# Binder edits at a two-helix site on a secreted gammaproteobacterial protein

The target was a secreted protein from Gammaproteobacteria, and the binder a 65-residue, three-helix minibinder. The site joined two target helices and the loop that follows them. It posed a mixed chemical problem: Phe85, Val89, Trp104, Leu115 and Trp116 offered greasy and aromatic surface, while Arg88 and Asp119 carried opposite charges and Asn77, Asn84, Gln108 and Ser111 were polar. A binder had to cover the first group without leaving the others poorly matched.

No binding was measured; structures and outcomes alike came from a structure prediction model. Each variant was compared with the working design, the best found up to that point.

Target sequence: MRYLMGCLMLSVSSVSMATEAQMKQWEKMDRCSNAAYITVNVLESSADGMQQEIALQGSIKGLKTNTKLGAATPTENELRGSYNFLLRVSAGMPRPYAKREHDWLVAQAASACSLWVPD

Starting binder sequence: SKSREELLEEIEELLNELGELDPSRRETAQIAVEMALEHGADKKNLKKIIAHLESEIEEAEEANA

Structure prediction before any mutation:
Amino acid sequence: MRYLMGCLMLSVSSVSMATEAQMKQWEKMDRCSNAAYITVNVLESSADGMQQEIALQGSIKGLKTNTKLGAATPTENELRGSYNFLLRVSAGMPRPYAKREHDWLVAQAASACSLWVPD
Amino acid sequence: SKSREELLEEIEELLNELGELDPSRRETAQIAVEMALEHGADKKNLKKIIAHLESEIEEAEEANA
Repeated sequence: MRYLMGCLMLSVSSVSMATEAQMKQWEKMDRCSNAAYITVNVLESSADGMQQEIALQGSIKGLKTNTKLGAATPTENELRGSYNFLLRVSAGMPRPYAKREHDWLVAQAASACSLWVPD
Repeated sequence: SKSREELLEEIEELLNELGELDPSRRETAQIAVEMALEHGADKKNLKKIIAHLESEIEEAEEANA
């Protein structure tokens, strides 16, 4: 389910062709959805900023060798940007997040990442 | 055509409009705009932000209808 937004952007229509810019935007959104999910989980795992930073670094390192996400593998910038955004937005929210708050944070971070975080 | 200052004024107007419809969405959008500016958002980025805010406003209007 968490990957459906990016995959659905590639659904074939009767026109059958997406522009190169549209394809790049779809790939960006897919990467950003993954970055948002990863970084919400990092923030949820501990309220300690040092432990959050260690977990984020572990995710960045693990993604360099992980083939599961393929072309939807977030860049380090996308992870870092989503994390920094979420630090500001989630301040004061108790952990673990309720499902509504978790899903809201993922959506907000994915949107911010896709709009202005560089690859 | 529009200048950077004109785009920023438009963003402020859209944030105010969003805030009347959904204050929590405005608060989050404000953070996204501030962070975009901190990262050197150019006019292309600002135009994308405007389109996003217009979409957020449409959704908020439909939710309130």

## 1. Positions 35 and 39

On binder helix 2, the edits were methionine 35 to valine and histidine 39 to arginine. Taking on both was predicted to bring a large improvement in binding. The starting design had no reliable placement on the target. In the variant, Val35 lay against target Gly81, Asn84 and Phe85, while Arg39 hydrogen-bonded to Asn77 through both backbone and side chain and lined Gly81 and Val117. Arg39 also sat near Arg80, a like charge, so its fit was imperfect. The compact, apolar valine probably suited the Phe85 surface, but the edits were not separated. Both were carried forward.

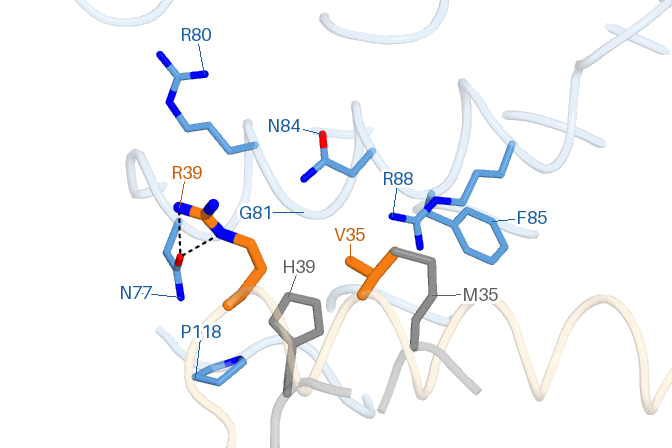
Close-up of methionine 35 to valine and histidine 39 to arginine, with target Asn77, Gly81, Asn84 and Phe85 among the residues drawn (old side chains gray, new ones orange, target residues blue). Only one of the repeated predictions is pictured each time, with dashes for its possible hydrogen bonds; the text counts only contacts that most of the models share.

## 2. Positions 41 and 53

The edits were alanine 41 to valine, in a binder loop, and leucine 53 to valine, on helix 3. This variant probably bound the target far worse. Ala41 had made only slight contact with target Pro118, whereas Leu53 had rested on Trp116. Afterward the model found no dependable placement, so neither new contact could be read. The shorter valine at 53 may have covered Trp116 less well, though the pair leaves this unproven. The working design was kept.

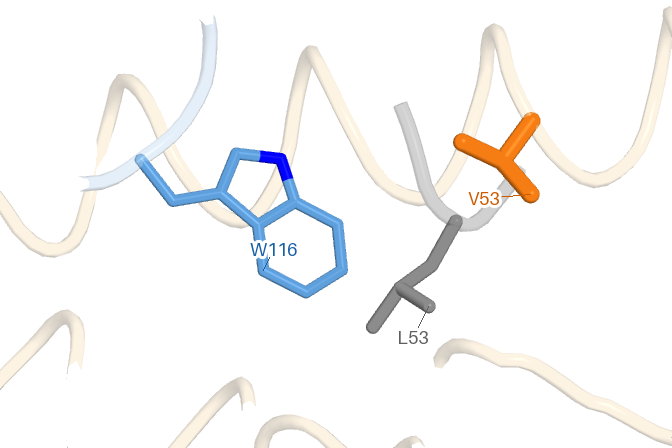
Close-up of leucine 53 to valine, laid onto the earlier design's pose, with target Trp116.

## 3. Position 52

The single edit was histidine 52 to tyrosine, on binder helix 3. Its effect on target engagement was predicted to be an improvement relative to the working design. His52 had touched target Leu115 and Trp116; Tyr52 kept Leu115 and reached Ser111 and Ala112 instead of Trp116. The binder shifted as a whole: Val35 gained Arg88 and Trp116, while Ala32 and Val33 left Trp116 and Glu34 lost its salt bridge with Arg88. Tyrosine's larger ring, with its polar hydroxyl, plausibly suited this mixed surface. The edit was carried forward.

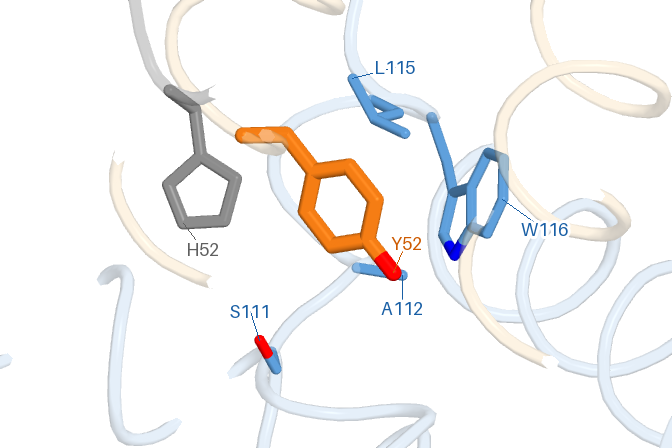
Close-up of histidine 52 to tyrosine, with target Ser111, Ala112, Leu115 and Trp116.

## 4. Position 24

The edit was serine 24 to glutamate, on binder helix 2. Taking it on was predicted to bring about no change in binding. Neither side chain held a steady contact with the target, which fits the flat result. Elsewhere, binder Arg39 came to lie against target Arg80, with no evident benefit. The edit was not kept.

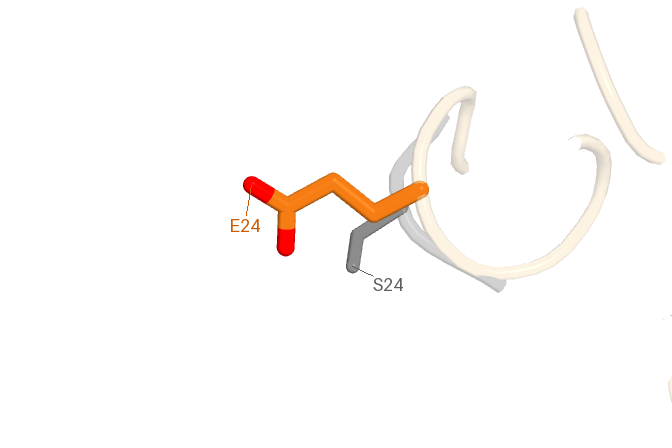
Close-up of serine 24 to glutamate, with no target residue near enough to be drawn.

## 5. Positions 28 and 38

The edits were threonine 28 to serine and glutamate 38 to aspartate, both on binder helix 2. The variant bound the target about equally, probably. Thr28 had sat against target Phe85, Val89 and Gln108; Ser28 hydrogen-bonded to Gln108 instead. Glu38 had formed a salt bridge with Arg88, which the shorter Asp38 lost, but binder Glu34 formed one in its place. That exchange of acids may explain why little changed. The working design stood.

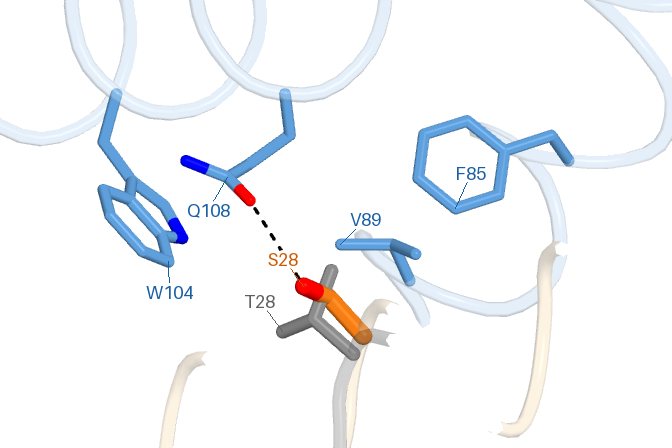
Close-up of threonine 28 to serine, with target Phe85, Val89, Trp104 and Gln108.

## 6. Position 39

The edit was arginine 39 to leucine, on binder helix 2. Its effect on target engagement was predicted to be comparable to the working design. Arg39 had lain along target Trp116, and Leu39 did the same. Contact with this aromatic surface apparently did not require a positive charge. The edit was not carried forward.

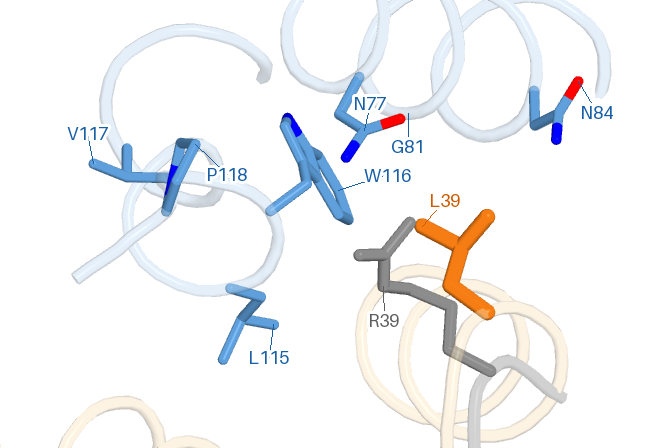
Close-up of arginine 39 to leucine, with target Asn77, Asn84, Trp116 and Val117 among the residues drawn.

## 7. Positions 31 and 49

The edits were isoleucine 31 to methionine, on binder helix 2, and isoleucine 49 to leucine, on helix 3. Taking on both was predicted to bring a severe loss of binding. Ile31 had nestled against target Phe85, Arg88 and Val89, and Ile49 against Leu115. The variant had no trustworthy placement. All four side chains are apolar, so a change in shape is the likelier problem, but the pair does not show which edit mattered. The working design was kept.

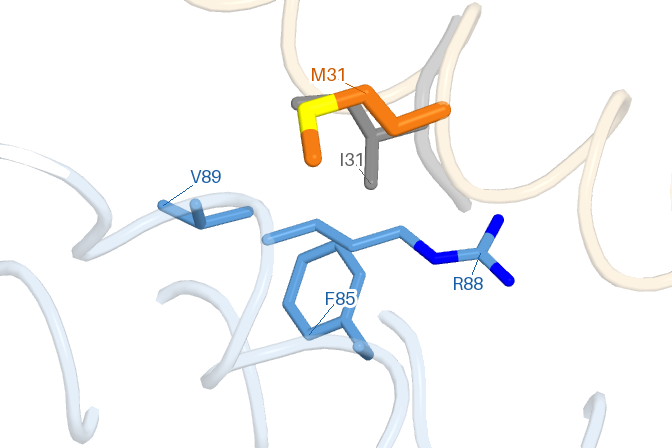
Close-up of isoleucine 31 to methionine, laid onto the earlier design's pose, with target Phe85, Arg88 and Val89.

## 8. Positions 32 and 48

The edits were alanine 32 to methionine, on binder helix 2, and lysine 48 to glycine, on helix 3. This variant probably bound the target far worse. Ala32 had sat against target Phe85, while Lys48 had hydrogen-bonded to the backbone of Val117 and formed a salt bridge with Asp119. No reliable placement remained. Methionine's bulk and the loss of lysine's charge are both plausible causes, and they were not separated. Neither edit was kept.

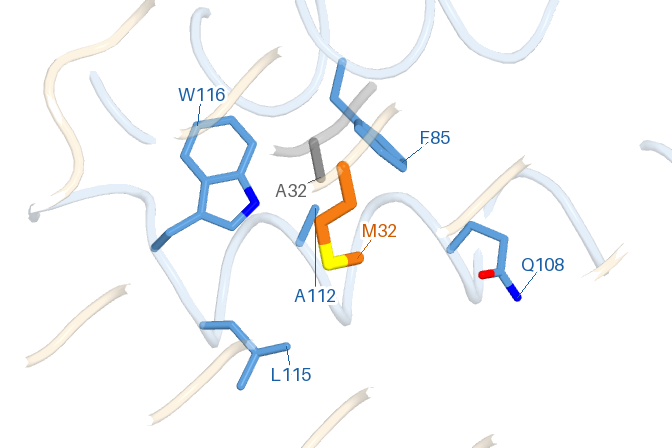
Close-up of alanine 32 to methionine, with target Phe85, Gln108, Ala112, Leu115 and Trp116.

## 9. Positions 48 and 56

The edits were lysine 48 to glutamate and glutamate 56 to threonine, both on binder helix 3. Their effect on target engagement was predicted to be a reduction relative to the working design. Lys48 lost its salt bridge with target Asp119 and its hydrogen bond to the Val117 backbone; Glu48 only grazed Ser114 and Leu115. Thr56 lost Glu56's hydrogen bond to Ser111. A negative charge near Asp119 was probably unfavorable, though position 56 may have contributed. The working design stood.

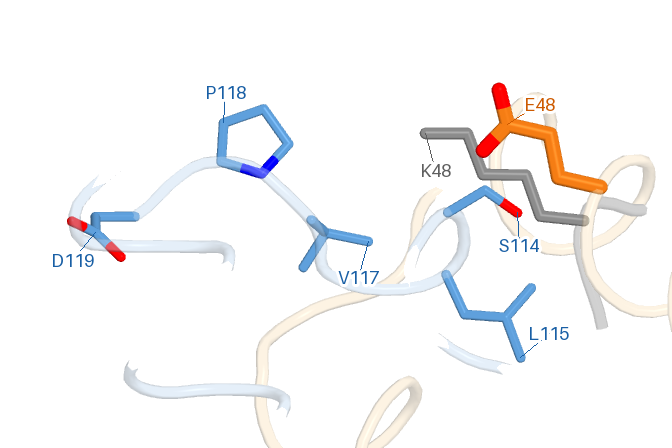
Close-up of lysine 48 to glutamate, with target Ser114, Leu115, Val117, Pro118 and Asp119.

## 10. Positions 38 and 39

The edits were glutamate 38 to tyrosine and arginine 39 to leucine, on binder helix 2. Taking on both was predicted to bring a loss of binding. Tyr38 made no steady contact, giving up Glu38's salt bridge with target Arg88, although Glu34 again supplied one. Leu39 stayed on Trp116, and Val35 lost Arg88. Since leucine 39 alone had been about neutral, suspicion falls on Tyr38 or on the combination. Neither edit was carried forward.

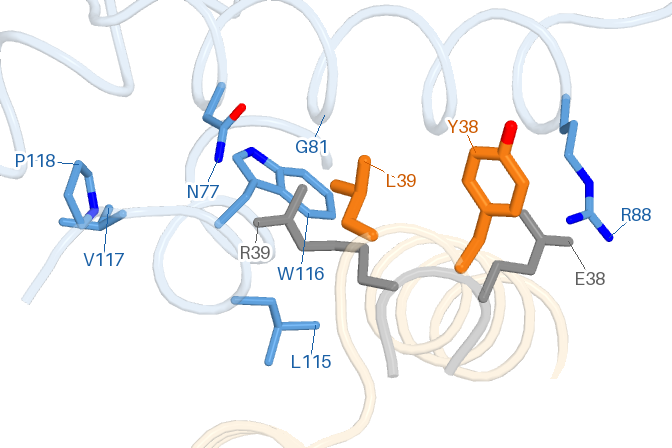
Close-up of glutamate 38 to tyrosine and arginine 39 to leucine, with target Asn77, Arg88 and Trp116 among the residues drawn.

## 11. Positions 32 and 34

The edits were alanine 32 to valine and glutamate 34 to glutamine, on binder helix 2. The variant bound the target far worse, probably. Ala32 had rested on target Phe85, and Glu34 had only brushed Arg88. The model then lost any dependable placement. Valine's added bulk beside Phe85 may have been hard to fit, but the removal of Glu34's charge could also have contributed. The working design was kept.

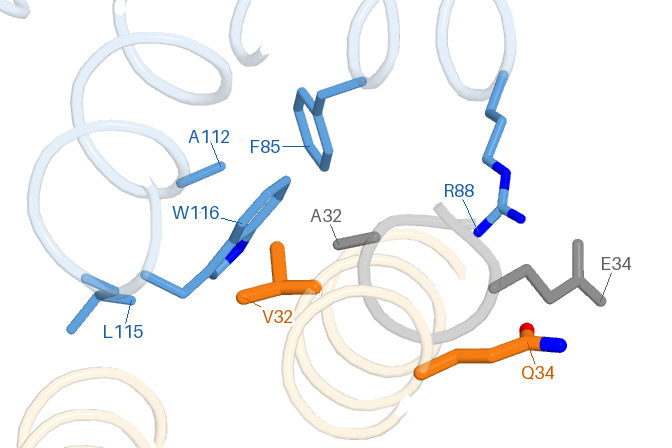
Close-up of alanine 32 to valine and glutamate 34 to glutamine, with target Phe85, Arg88, Ala112, Leu115 and Trp116.

## 12. Positions 35 and 49

The edits were valine 35 to phenylalanine, on binder helix 2, and isoleucine 49 to methionine, on helix 3. Their effect on target engagement was predicted to be a large reduction relative to the working design. Phe35 kept target Asn84 and Trp116 and gained Gly81, but lost Arg88; Met49 remained on Leu115. These contacts do not account for so large a drop. Neither edit was kept.

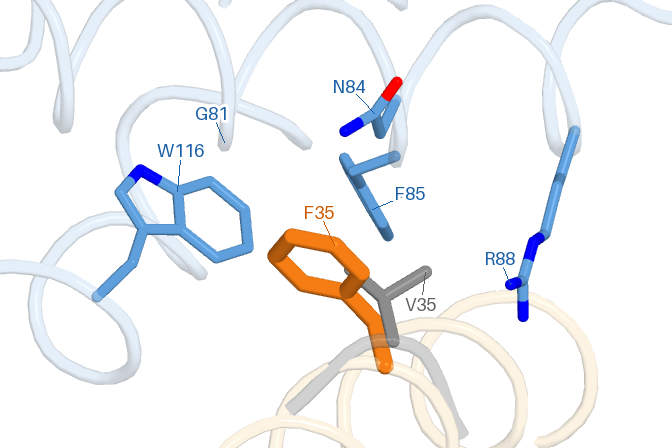
Close-up of valine 35 to phenylalanine, with target Gly81, Asn84, Phe85, Arg88 and Trp116.

## 13. Positions 49 and 56

The edits were isoleucine 49 to methionine and glutamate 56 to arginine, both on binder helix 3. Taking on both was predicted to bring a severe loss of binding. Met49 moved from target Leu115 to Trp116, and Arg56 lost Glu56's hydrogen bond to Ser111. The binder shifted, with Val35 giving up Arg88 and Trp116 for Gly81, and Tyr52 leaving Ala112. The longer, more flexible methionine may have favored this rearrangement, but Arg56 cannot be excluded. The working design stood.

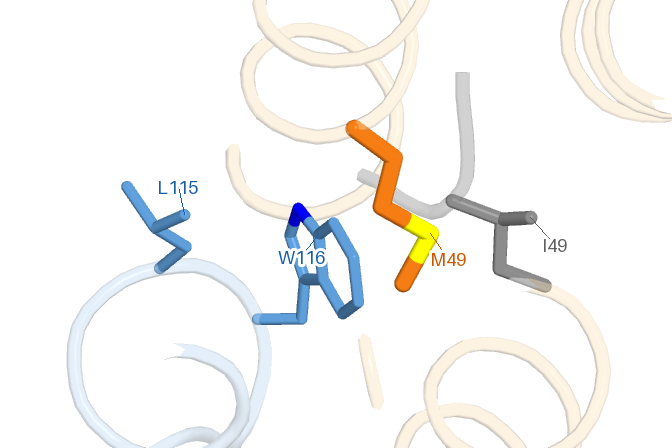
Close-up of isoleucine 49 to methionine, with target Leu115 and Trp116.

## 14. Position 39 again

The edit was arginine 39 to histidine, on binder helix 2. This variant probably bound the target about equally. Arg39's contact with target Trp116 gave way to a hydrogen bond from His39 to Asn84. One polar contact may have compensated for the lost aromatic one. The edit was not carried forward.

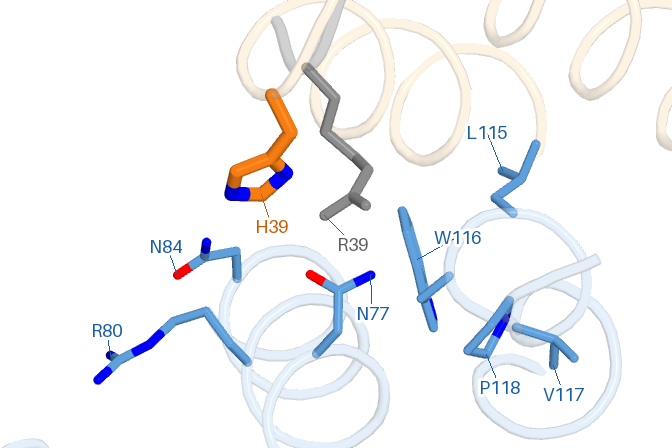
Close-up of arginine 39 to histidine, with target Asn77, Arg80, Asn84 and Trp116 among the residues drawn.

## 15. Positions 25 and 35

The edits were arginine 25 to threonine and valine 35 to leucine, on binder helix 2. Their effect on target engagement was predicted to be an improvement relative to the working design. Position 25 had no steady contact before or after. Leu35 kept target Asn84 and exchanged Arg88 and Trp116 for Phe85, while Thr28 gained a hydrogen bond to Gln108 and Glu34 a salt bridge with Arg88. Leucine's larger apolar surface probably suited Phe85, though the edits were not tested apart. Both were carried forward.

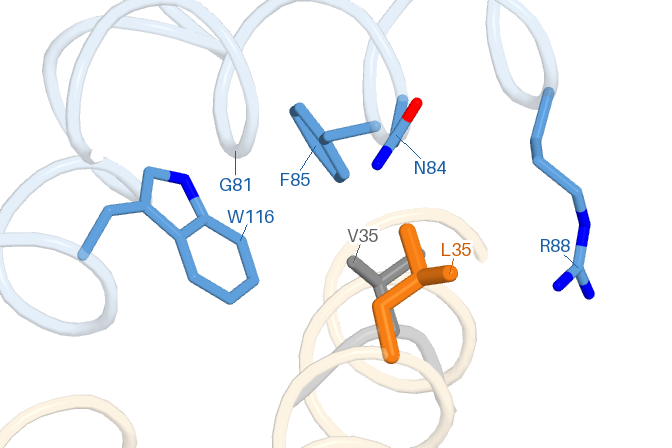
Close-up of valine 35 to leucine, with target Gly81, Asn84, Phe85, Arg88 and Trp116.

## 16. Positions 31 and 52

The edits were isoleucine 31 to leucine, on binder helix 2, and tyrosine 52 to leucine, on helix 3. Taking on both was predicted to bring a severe loss of binding. Ile31 had covered target Phe85, Arg88 and Val89; Tyr52 had covered Ser111, Ala112 and Leu115. No reliable placement survived. Leucine 52 lacks tyrosine's aromatic ring and hydroxyl, a plausible cost, but the change at 31 may have mattered too. Neither edit was kept.

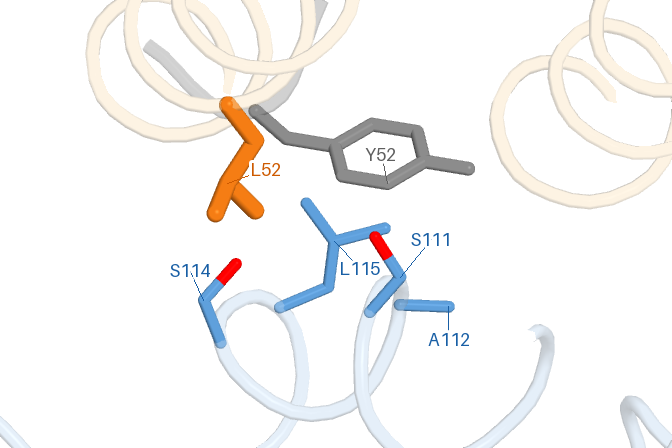
Close-up of tyrosine 52 to leucine, laid onto the earlier design's pose, with target Ser111, Ala112, Ser114 and Leu115.

## The best design

The best design was the variant from section 15, carrying threonine 25, leucine 35, arginine 39 and tyrosine 52. It was predicted to bind far better than the starting design, with a confidently modelled interface.

Final binder sequence: SKSREELLEEIEELLNELGELDPSTRETAQIAVELALERGADKKNLKKIIAYLESEIEEAEEANA

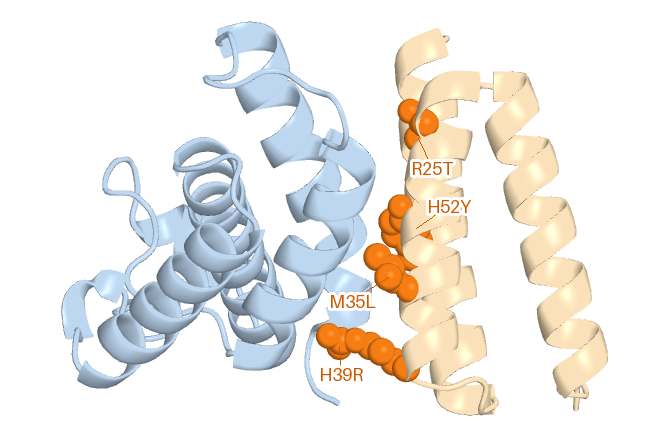
The whole final complex, target pale blue and binder pale orange, with side chains that differ from the start shown as orange spheres.

## What this target wants from a binder

The predictions favored a closely fitted apolar core on binder helix 2. Ile31 covered Phe85, Arg88 and Val89, small Ala32 sat on Phe85, and Leu35 met Asn84 and Phe85. Every replacement tried at 31 or 32 accompanied a large predicted loss, always alongside a second edit, so keeping isoleucine and alanine there is prudent rather than proven. At 35, valine and then leucine appeared in improved variants, while phenylalanine appeared in a poor one.

On helix 3, Tyr52 had the clearest support, since replacing histidine with it alone improved the prediction. Ile49 belonged against Leu115: leucine or methionine there accompanied large losses with three different partners, which makes the position suspect without isolating it.

Charge should complement the target. Lysine at 48 suited Asp119 and the Val117 backbone, and Lys44 also paired with Asp119; glycine or glutamate at 48 appeared only in weaker variants. An acid at 34 or 38 could pair with Arg88, and Glu56 could hydrogen-bond to Ser111, though its own importance remains uncertain.

Position 39 was forgiving: arginine, leucine and histidine were predicted to perform about equally. Position 24, away from the target, also tolerated change. The predictions therefore favor preserving the fitted core and matching charges, and exploring diversity at the tolerant positions first.